Our target was a putative virion-associated phage protein from Nocardia: MSSPEAPKVKDPAAVLDYRFQWGRGPFATAPPWLEDTETITSKQITVQPAGLTVEESEITPDGKDVVVWLSGGTVSATYEVACQITTTLSRTDVRRMSIYVLER

We began with this 66-residue minibinder: GLRPVLVRVGDEVFVIEVPELKNKESHRAVLPTKKGPLTVVIFRTAKGRLDHVARSKNNIDYEVDL

Computed backbone of the complex, before any changes:
């Protein structure tokens, strides 16, 4: 079984931003998930298990990515952060990342 | 004044002259690369950090030096 992505590392005292991308394909020849004129109209961030705080989130100016600021977390815990979007074409998608909290 | 932002695409280097940006403001430039147009938006995030997005039809690889 292949693993998608290595977890990103965060110090519990840090407030860091992370990006979920829909405006670029996963490799050079792959098309992006969003159509050329399609943009994100809403976002919802969830964290599991509880313990990371979502301080802020914003859709980028071109409407194709979401930036999320996270704080907190328990040392040695791994959190799944999910970003659900809706778009100008009434489509939905969810992207996920793993955050591993490690004291630096 | 204007702030120069460098963008590399393969062996090409482009300079975008970016005005002073307030939070959530952006500046757009279209770079005529050998691989096709690359639209770069330089913006200041809600929390004041400069950042960028760049788009092209063919996922042109690039580096932005902020």
């Amino acid at each position: 079984m292949s693993s998608p992505e290595a977890p990103k590392v965060k110090d519990p005292a840090a407030v860091l931003d992370y990006r979920f991308q829909w405006g670029r394909g996963p490799f050079a020849t792959a098309p992006p998930w969003l159509e050329d004129t399609e943009t994100i109209t809403s976002k919802q961030i969830t964290v599991q298990p509880a313990g990371l705080t979502v301080e802020e989130s914003e859709i980028t100016p071109d409407g194709k990515d979401v930036v999320v600021w996270l704080s907190g977390g328990t040392v040695s815990a791994t959190y799944e952060v999910a970003c659900q979007i809706t778009t100008t074409l009434s489509r939905t998608d969810v992207r996920r990342m793993s955050i591993y909290v490690l004291e630096r | 004044g204007l702030r120069p932002v460098l963008v590399r695409v393969g062996d090409e280097v482009f300079v975008i002259e970016v005005p002073e940006l307030k939070n959530k403001e952006s500046h757009r430039a279209v770079l005529p690369t050998k691989k096709g147009p690359l639209t770069v938006v330089i913006f200041r995030t809600a929390k004041g950090r400069l950042d960028h997005v760049a788009r092209s039809k063919n996922n042109i690889d690039y580096e932005v030096d902020l």

The site spanned target strands carrying Asp17, Arg19, Glu56, Glu58, Val67 and Trp69, along with loops at Gly23 to Ala30 and around Pro61. Nothing was measured at the bench; every structure and outcome was computed. Each round made swaps in the best design so far, which I'll call the reference.

A first look at T45Y/R55S predicted much weaker binding. The binder's Thr45 had rested against target Trp69, while its Arg55 formed salt bridges with Asp62 and Asp65. The variant could not be placed reliably. Added bulk and lost charge were both plausible causes, and the starting design remained the reference.

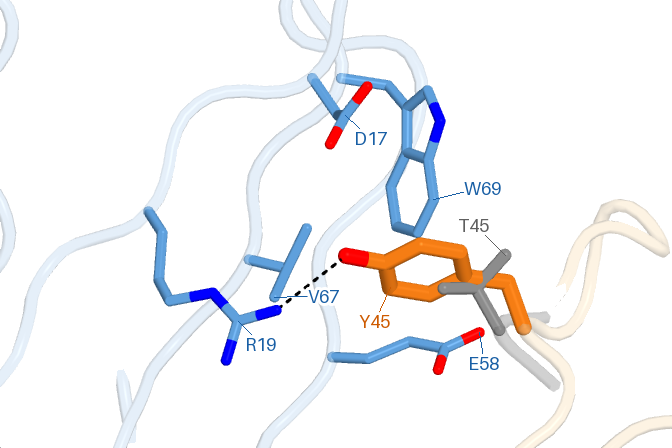
T45Y, with the old side chain gray, the new one orange, and target residues including Glu58 and Trp69 blue. Only one of the repeated predictions is pictured each time, with dashes for its possible hydrogen bonds; the description keeps to bonds found in a majority of the models.

Consider round two, K47W/N59S: predicted affinity fell sharply. Binder Lys47 had touched Glu56 and Trp69, and binder Asn59 had hydrogen-bonded to the target backbone at Gly25, Phe27 and Ala30. No dependable complex emerged, and neither swap could be singled out.

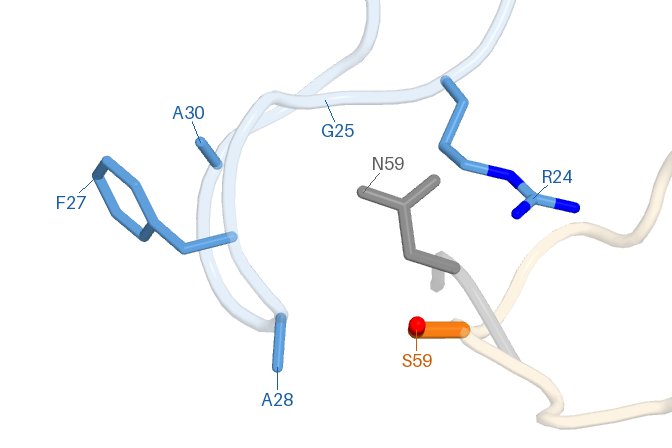
N59S beside target Arg24, Gly25, Phe27, Ala28 and Ala30.

For G1D/D51N, the model returned greatly improved binding. Binder Asp51 had paired with target Arg19, but sat near the equally negative Asp17. Neutral Asn51 hydrogen-bonded to both and lay against Trp69. Position 1 made no lasting contact before or after, so relief of repulsion seemed the likelier explanation, although the swaps were not separated. Both went into the new reference.

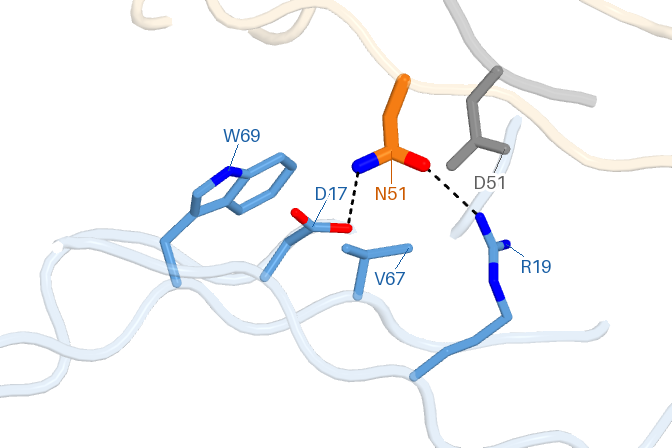
D51N among target Asp17, Arg19, Val67 and Trp69.

When F43H/N59D was introduced, modelled binding weakened greatly. Binder Phe43 had covered Thr60 and Pro61; histidine gave up Thr60 and hydrogen-bonded to Glu58. Binder Asp59 gained a salt bridge to target Arg24 but lost the hydrogen bonds to that loop's backbone, probably because aspartate lacks asparagine's amide donor.

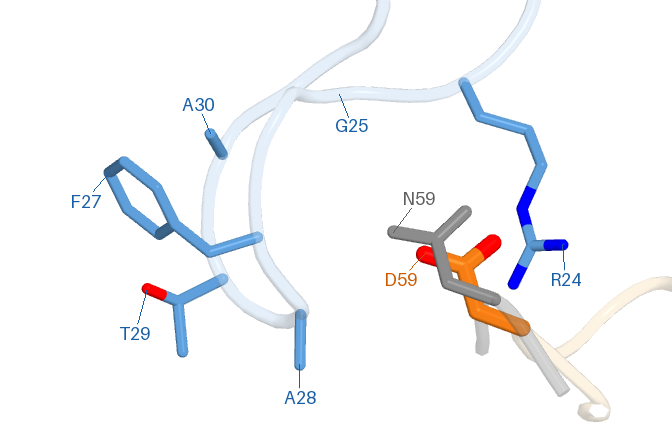
N59D beside the target loop from Arg24 to Ala30.

The computed outcome of R55T was a loss of binding. Binder Arg55 had touched Gly23 and bridged Asp62 and Asp65, whereas threonine merely leaned on Asp62. A short, neutral side chain apparently served this acidic patch poorly.

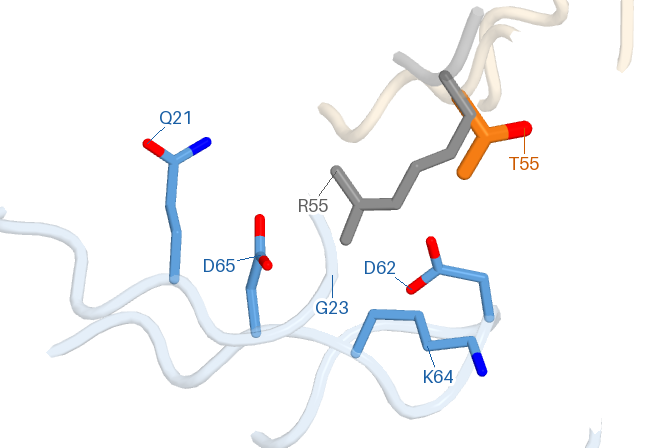
R55T near target Gly23, Asp62 and Asp65.

A quick pass on T45S predicted better binding. Binder Ser45 kept the hydrogen bond to Glu56 and the contact with Trp69, while shedding threonine's packing against Glu56 and Glu58. The binder's Ala46 backbone now bonded to both glutamates, and its Lys24 paired with Glu58. Removing a methyl group may have let these neighbors settle in, and this design became the reference.

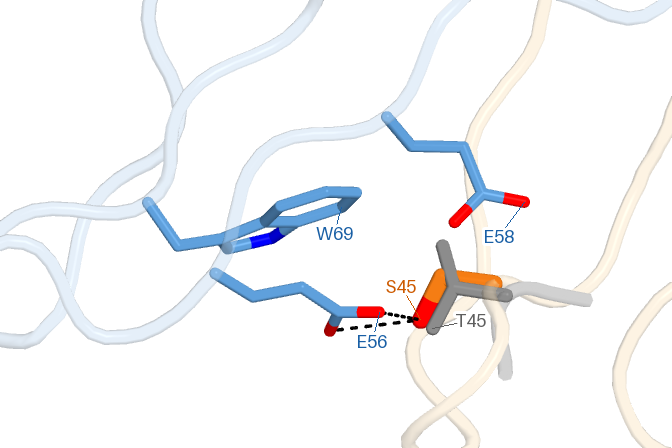
T45S with target Glu56, Glu58 and Trp69.

Now take S45F: against that reference, expected affinity was much lower. Binder Ser45 had fitted beside Glu56 and Trp69, but with phenylalanine the model found no convincing arrangement. The ring presumably needed too much room, and it offered no hydroxyl to the glutamate.

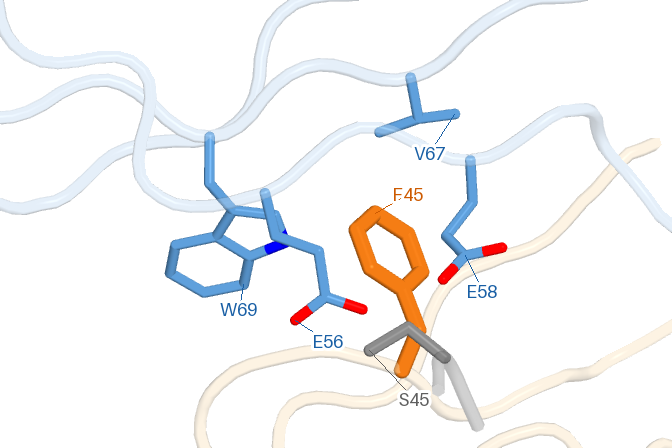
S45F near target Glu56, Glu58, Val67 and Trp69.

The model's answer for R55H was impaired binding. Binder His55 held no steady contact where arginine had reached Gly23, Asp62 and Asp65. Histidine is shorter and mostly uncharged, so this result, like threonine's, suggested a need for reach and positive charge.

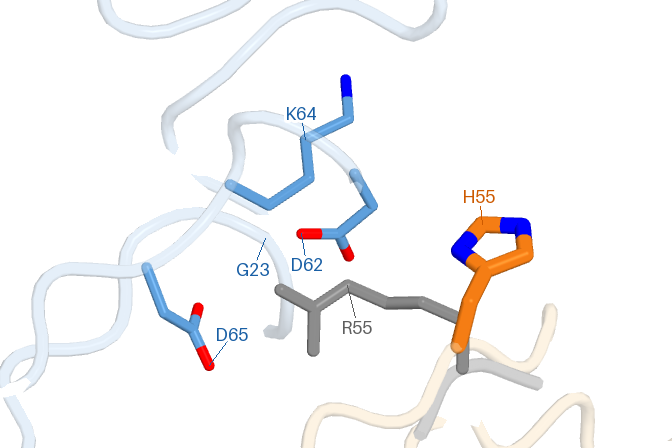
R55H with target Gly23, Asp62, Lys64 and Asp65.

When S45R/N51M went in, predicted binding dropped steeply. Binder Ser45 had hydrogen-bonded to Glu56, and binder Asn51 to Asp17 and Arg19. The variant's placement was too uncertain to read contacts from. Arginine may have been too large despite the nearby acids, and methionine lacks the amide that had served both charged partners.

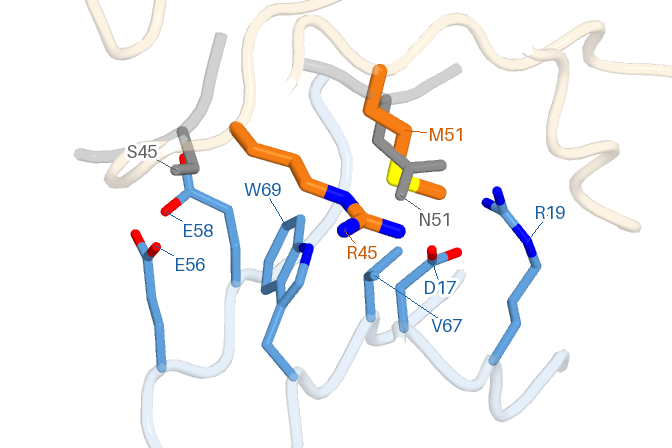
S45R/N51M overlaid on the earlier pose, near target Asp17, Arg19, Glu56 and Trp69.

The result of S45N/K47Y was a predicted loss of binding. Binder Asn45 hydrogen-bonded to both Glu56 and Glu58, but Tyr47, though still touching Glu56, lacked lysine's bonds to target Glu55 and Glu56. The binder's Ala46 backbone bonds and Lys24 salt bridge also disappeared, perhaps outweighing the gain.

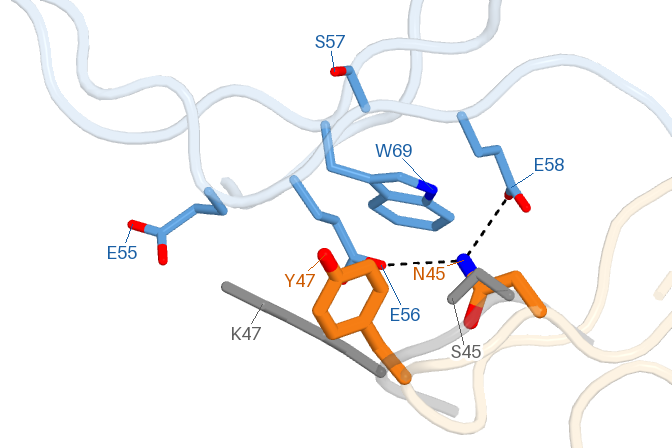
S45N/K47Y beside target Glu55, Glu56, Glu58 and Trp69.

A look at K24Y/K47R suggested much poorer binding in the model. Binder Lys24 had paired with Glu58, and binder Lys47 had engaged Glu55 and Glu56. Tyrosine removed a positive charge while arginine kept one, but without a trustworthy complex the cause stayed unresolved.

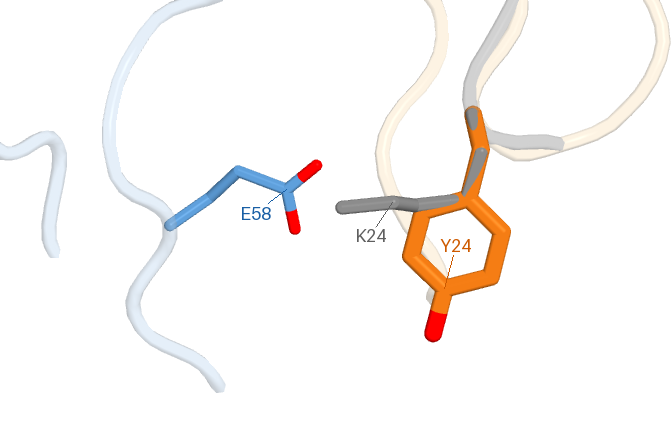
K24Y overlaid on the earlier pose, beside target Glu58.

Consider next S45R/H52F, for which computed affinity was greatly lowered. No reliable binding mode appeared. Binder His52 had bonded to Arg19 through its backbone, which phenylalanine could in principle also do. Crowding where binder Ser45 had met Glu56 and Trp69 was therefore a reasonable, though unproven, explanation.

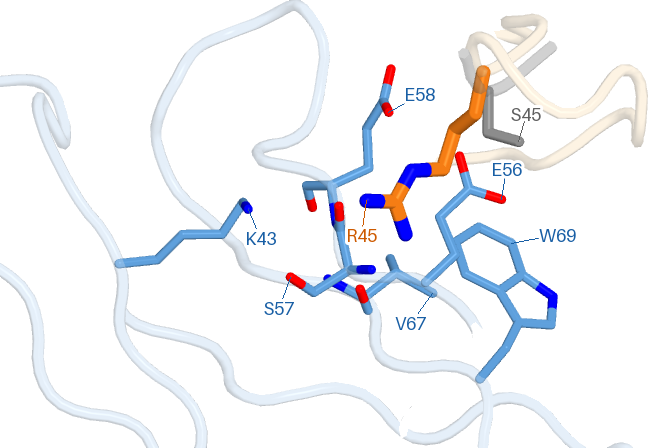
S45R superimposed on the earlier pose, with target Glu56, Glu58 and Trp69.

For S26K/N58K, the model reported severely impaired binding. Binder Ser26 and Asn58 had only grazed target Pro61 and Ala28, respectively, yet the double lysine variant had no well-defined position on the target. Those faint contacts did not explain the result.

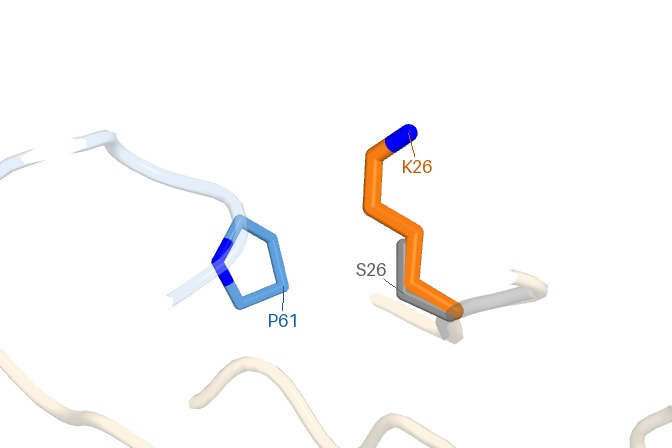
S26K set on the earlier pose, near target Pro61.

With D1S/N51D in place, modelled binding was far weaker. Binder position 1 again made no steady contact. Asp51 regained its salt bridge to Arg19, but faced Asp17 once more and lost asparagine's packing on Val67 and Trp69. The binder's Ser45 also let go of Glu56 and Trp69. This mirrored round three and strengthened the case for a neutral amide at 51.

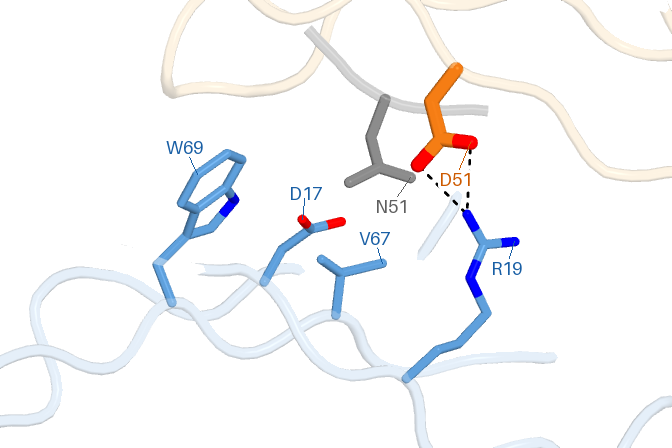
N51D among target Asp17, Arg19, Val67 and Trp69.

The predicted outcome of R44K/V53I was reduced binding. Binder position 44 still only brushed Glu58, and Ile53 sat on Thr60 and Asp62 as valine had. Both swaps were conservative, and the contacts offered no reason for the decline.

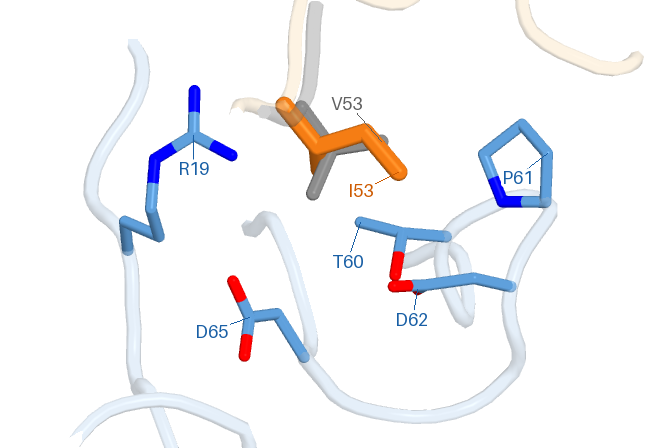
V53I beside target Thr60, Pro61 and Asp62.

A pass over F43W/N58F predicted weaker binding. Binder Trp43 kept Thr60 and Pro61, reached Val67 and hydrogen-bonded to Glu58, while position 58 remained at the fringe of Ala28. However, binder Asn51 lost Val67, and Asn59 traded its backbone bond with target Arg24 for one with Ala28. The new contacts may have come at the expense of better ones.

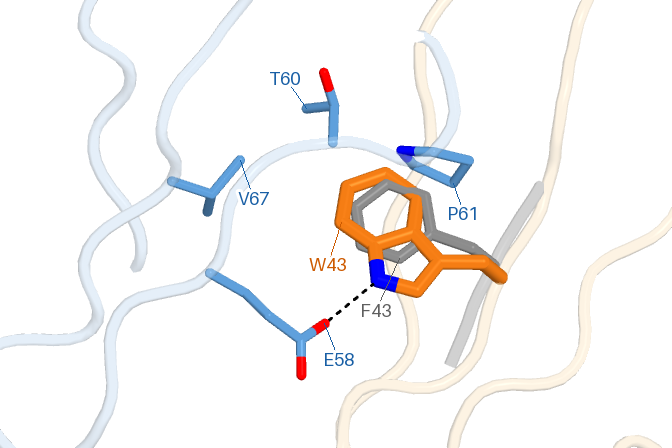
F43W with target Glu58, Thr60, Pro61 and Val67.

Turning to V41Y/R55F, expected affinity fell far below the reference. Binder Val41 had rested on Pro61, and binder Arg55 had paired with Asp62 and Asp65. The variant could not be docked with confidence. Losing arginine had been costly before, and extra bulk at 41 may have compounded it.

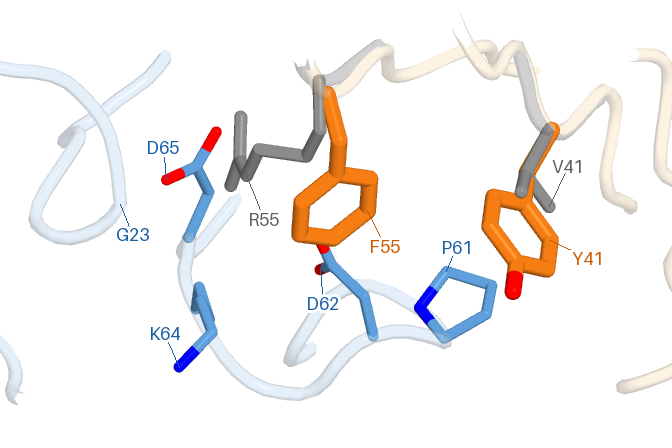
V41Y/R55F overlaid on the earlier pose, near target Pro61, Asp62 and Asp65.

The model gave S45T/V53Y essentially unaltered binding. Binder Tyr53 kept valine's contacts, adding Pro61 and a hydrogen bond to the Asp62 backbone. Thr45 again pressed on the target glutamates, and the binder's Ala46 and Lys47 lost backbone bonds to Glu56. Since threonine had done worse than serine, tyrosine may have compensated, but it was never tried alone. The reference stood.

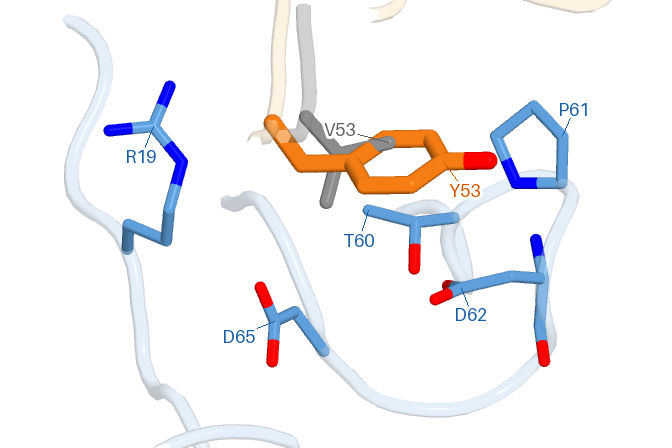
V53Y beside target Thr60, Pro61 and Asp62.

The best design was therefore that of round six, G1D/T45S/D51N, with a confidently modelled interface and predicted binding far better than at the start: DLRPVLVRVGDEVFVIEVPELKNKESHRAVLPTKKGPLTVVIFRSAKGRLNHVARSKNNIDYEVDL

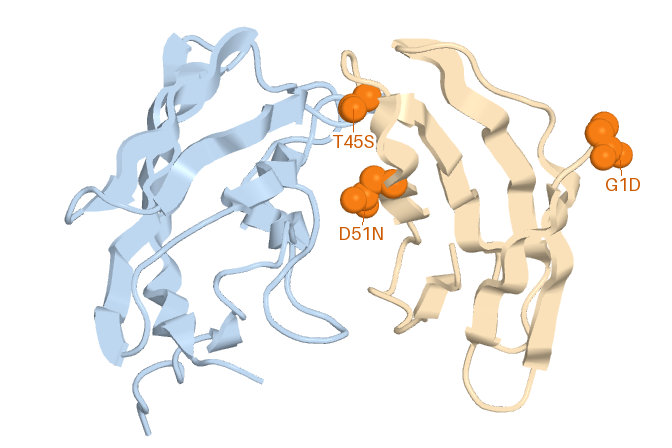
The final complex, with the target pale blue, the binder pale orange, and the side chains changed by G1D/T45S/D51N as orange spheres.

So what did this target want? The predictions favored a neutral amide at binder position 51, able to bond to both Asp17 and Arg19; a small hydroxyl side chain at 45, beside Glu56 and Trp69; and arginine at 55, reaching Asp62 and Asp65. Paired swaps gave less direct support for keeping the binder's Asn59 against the target loop backbone, its Lys24 and Lys47 by the glutamates, and its hydrophobic Val41 and Phe43 over Pro61. The things to avoid, by the same predictions, were negative charge at 51, bulk at 45, and a shorter, uncharged residue at 55.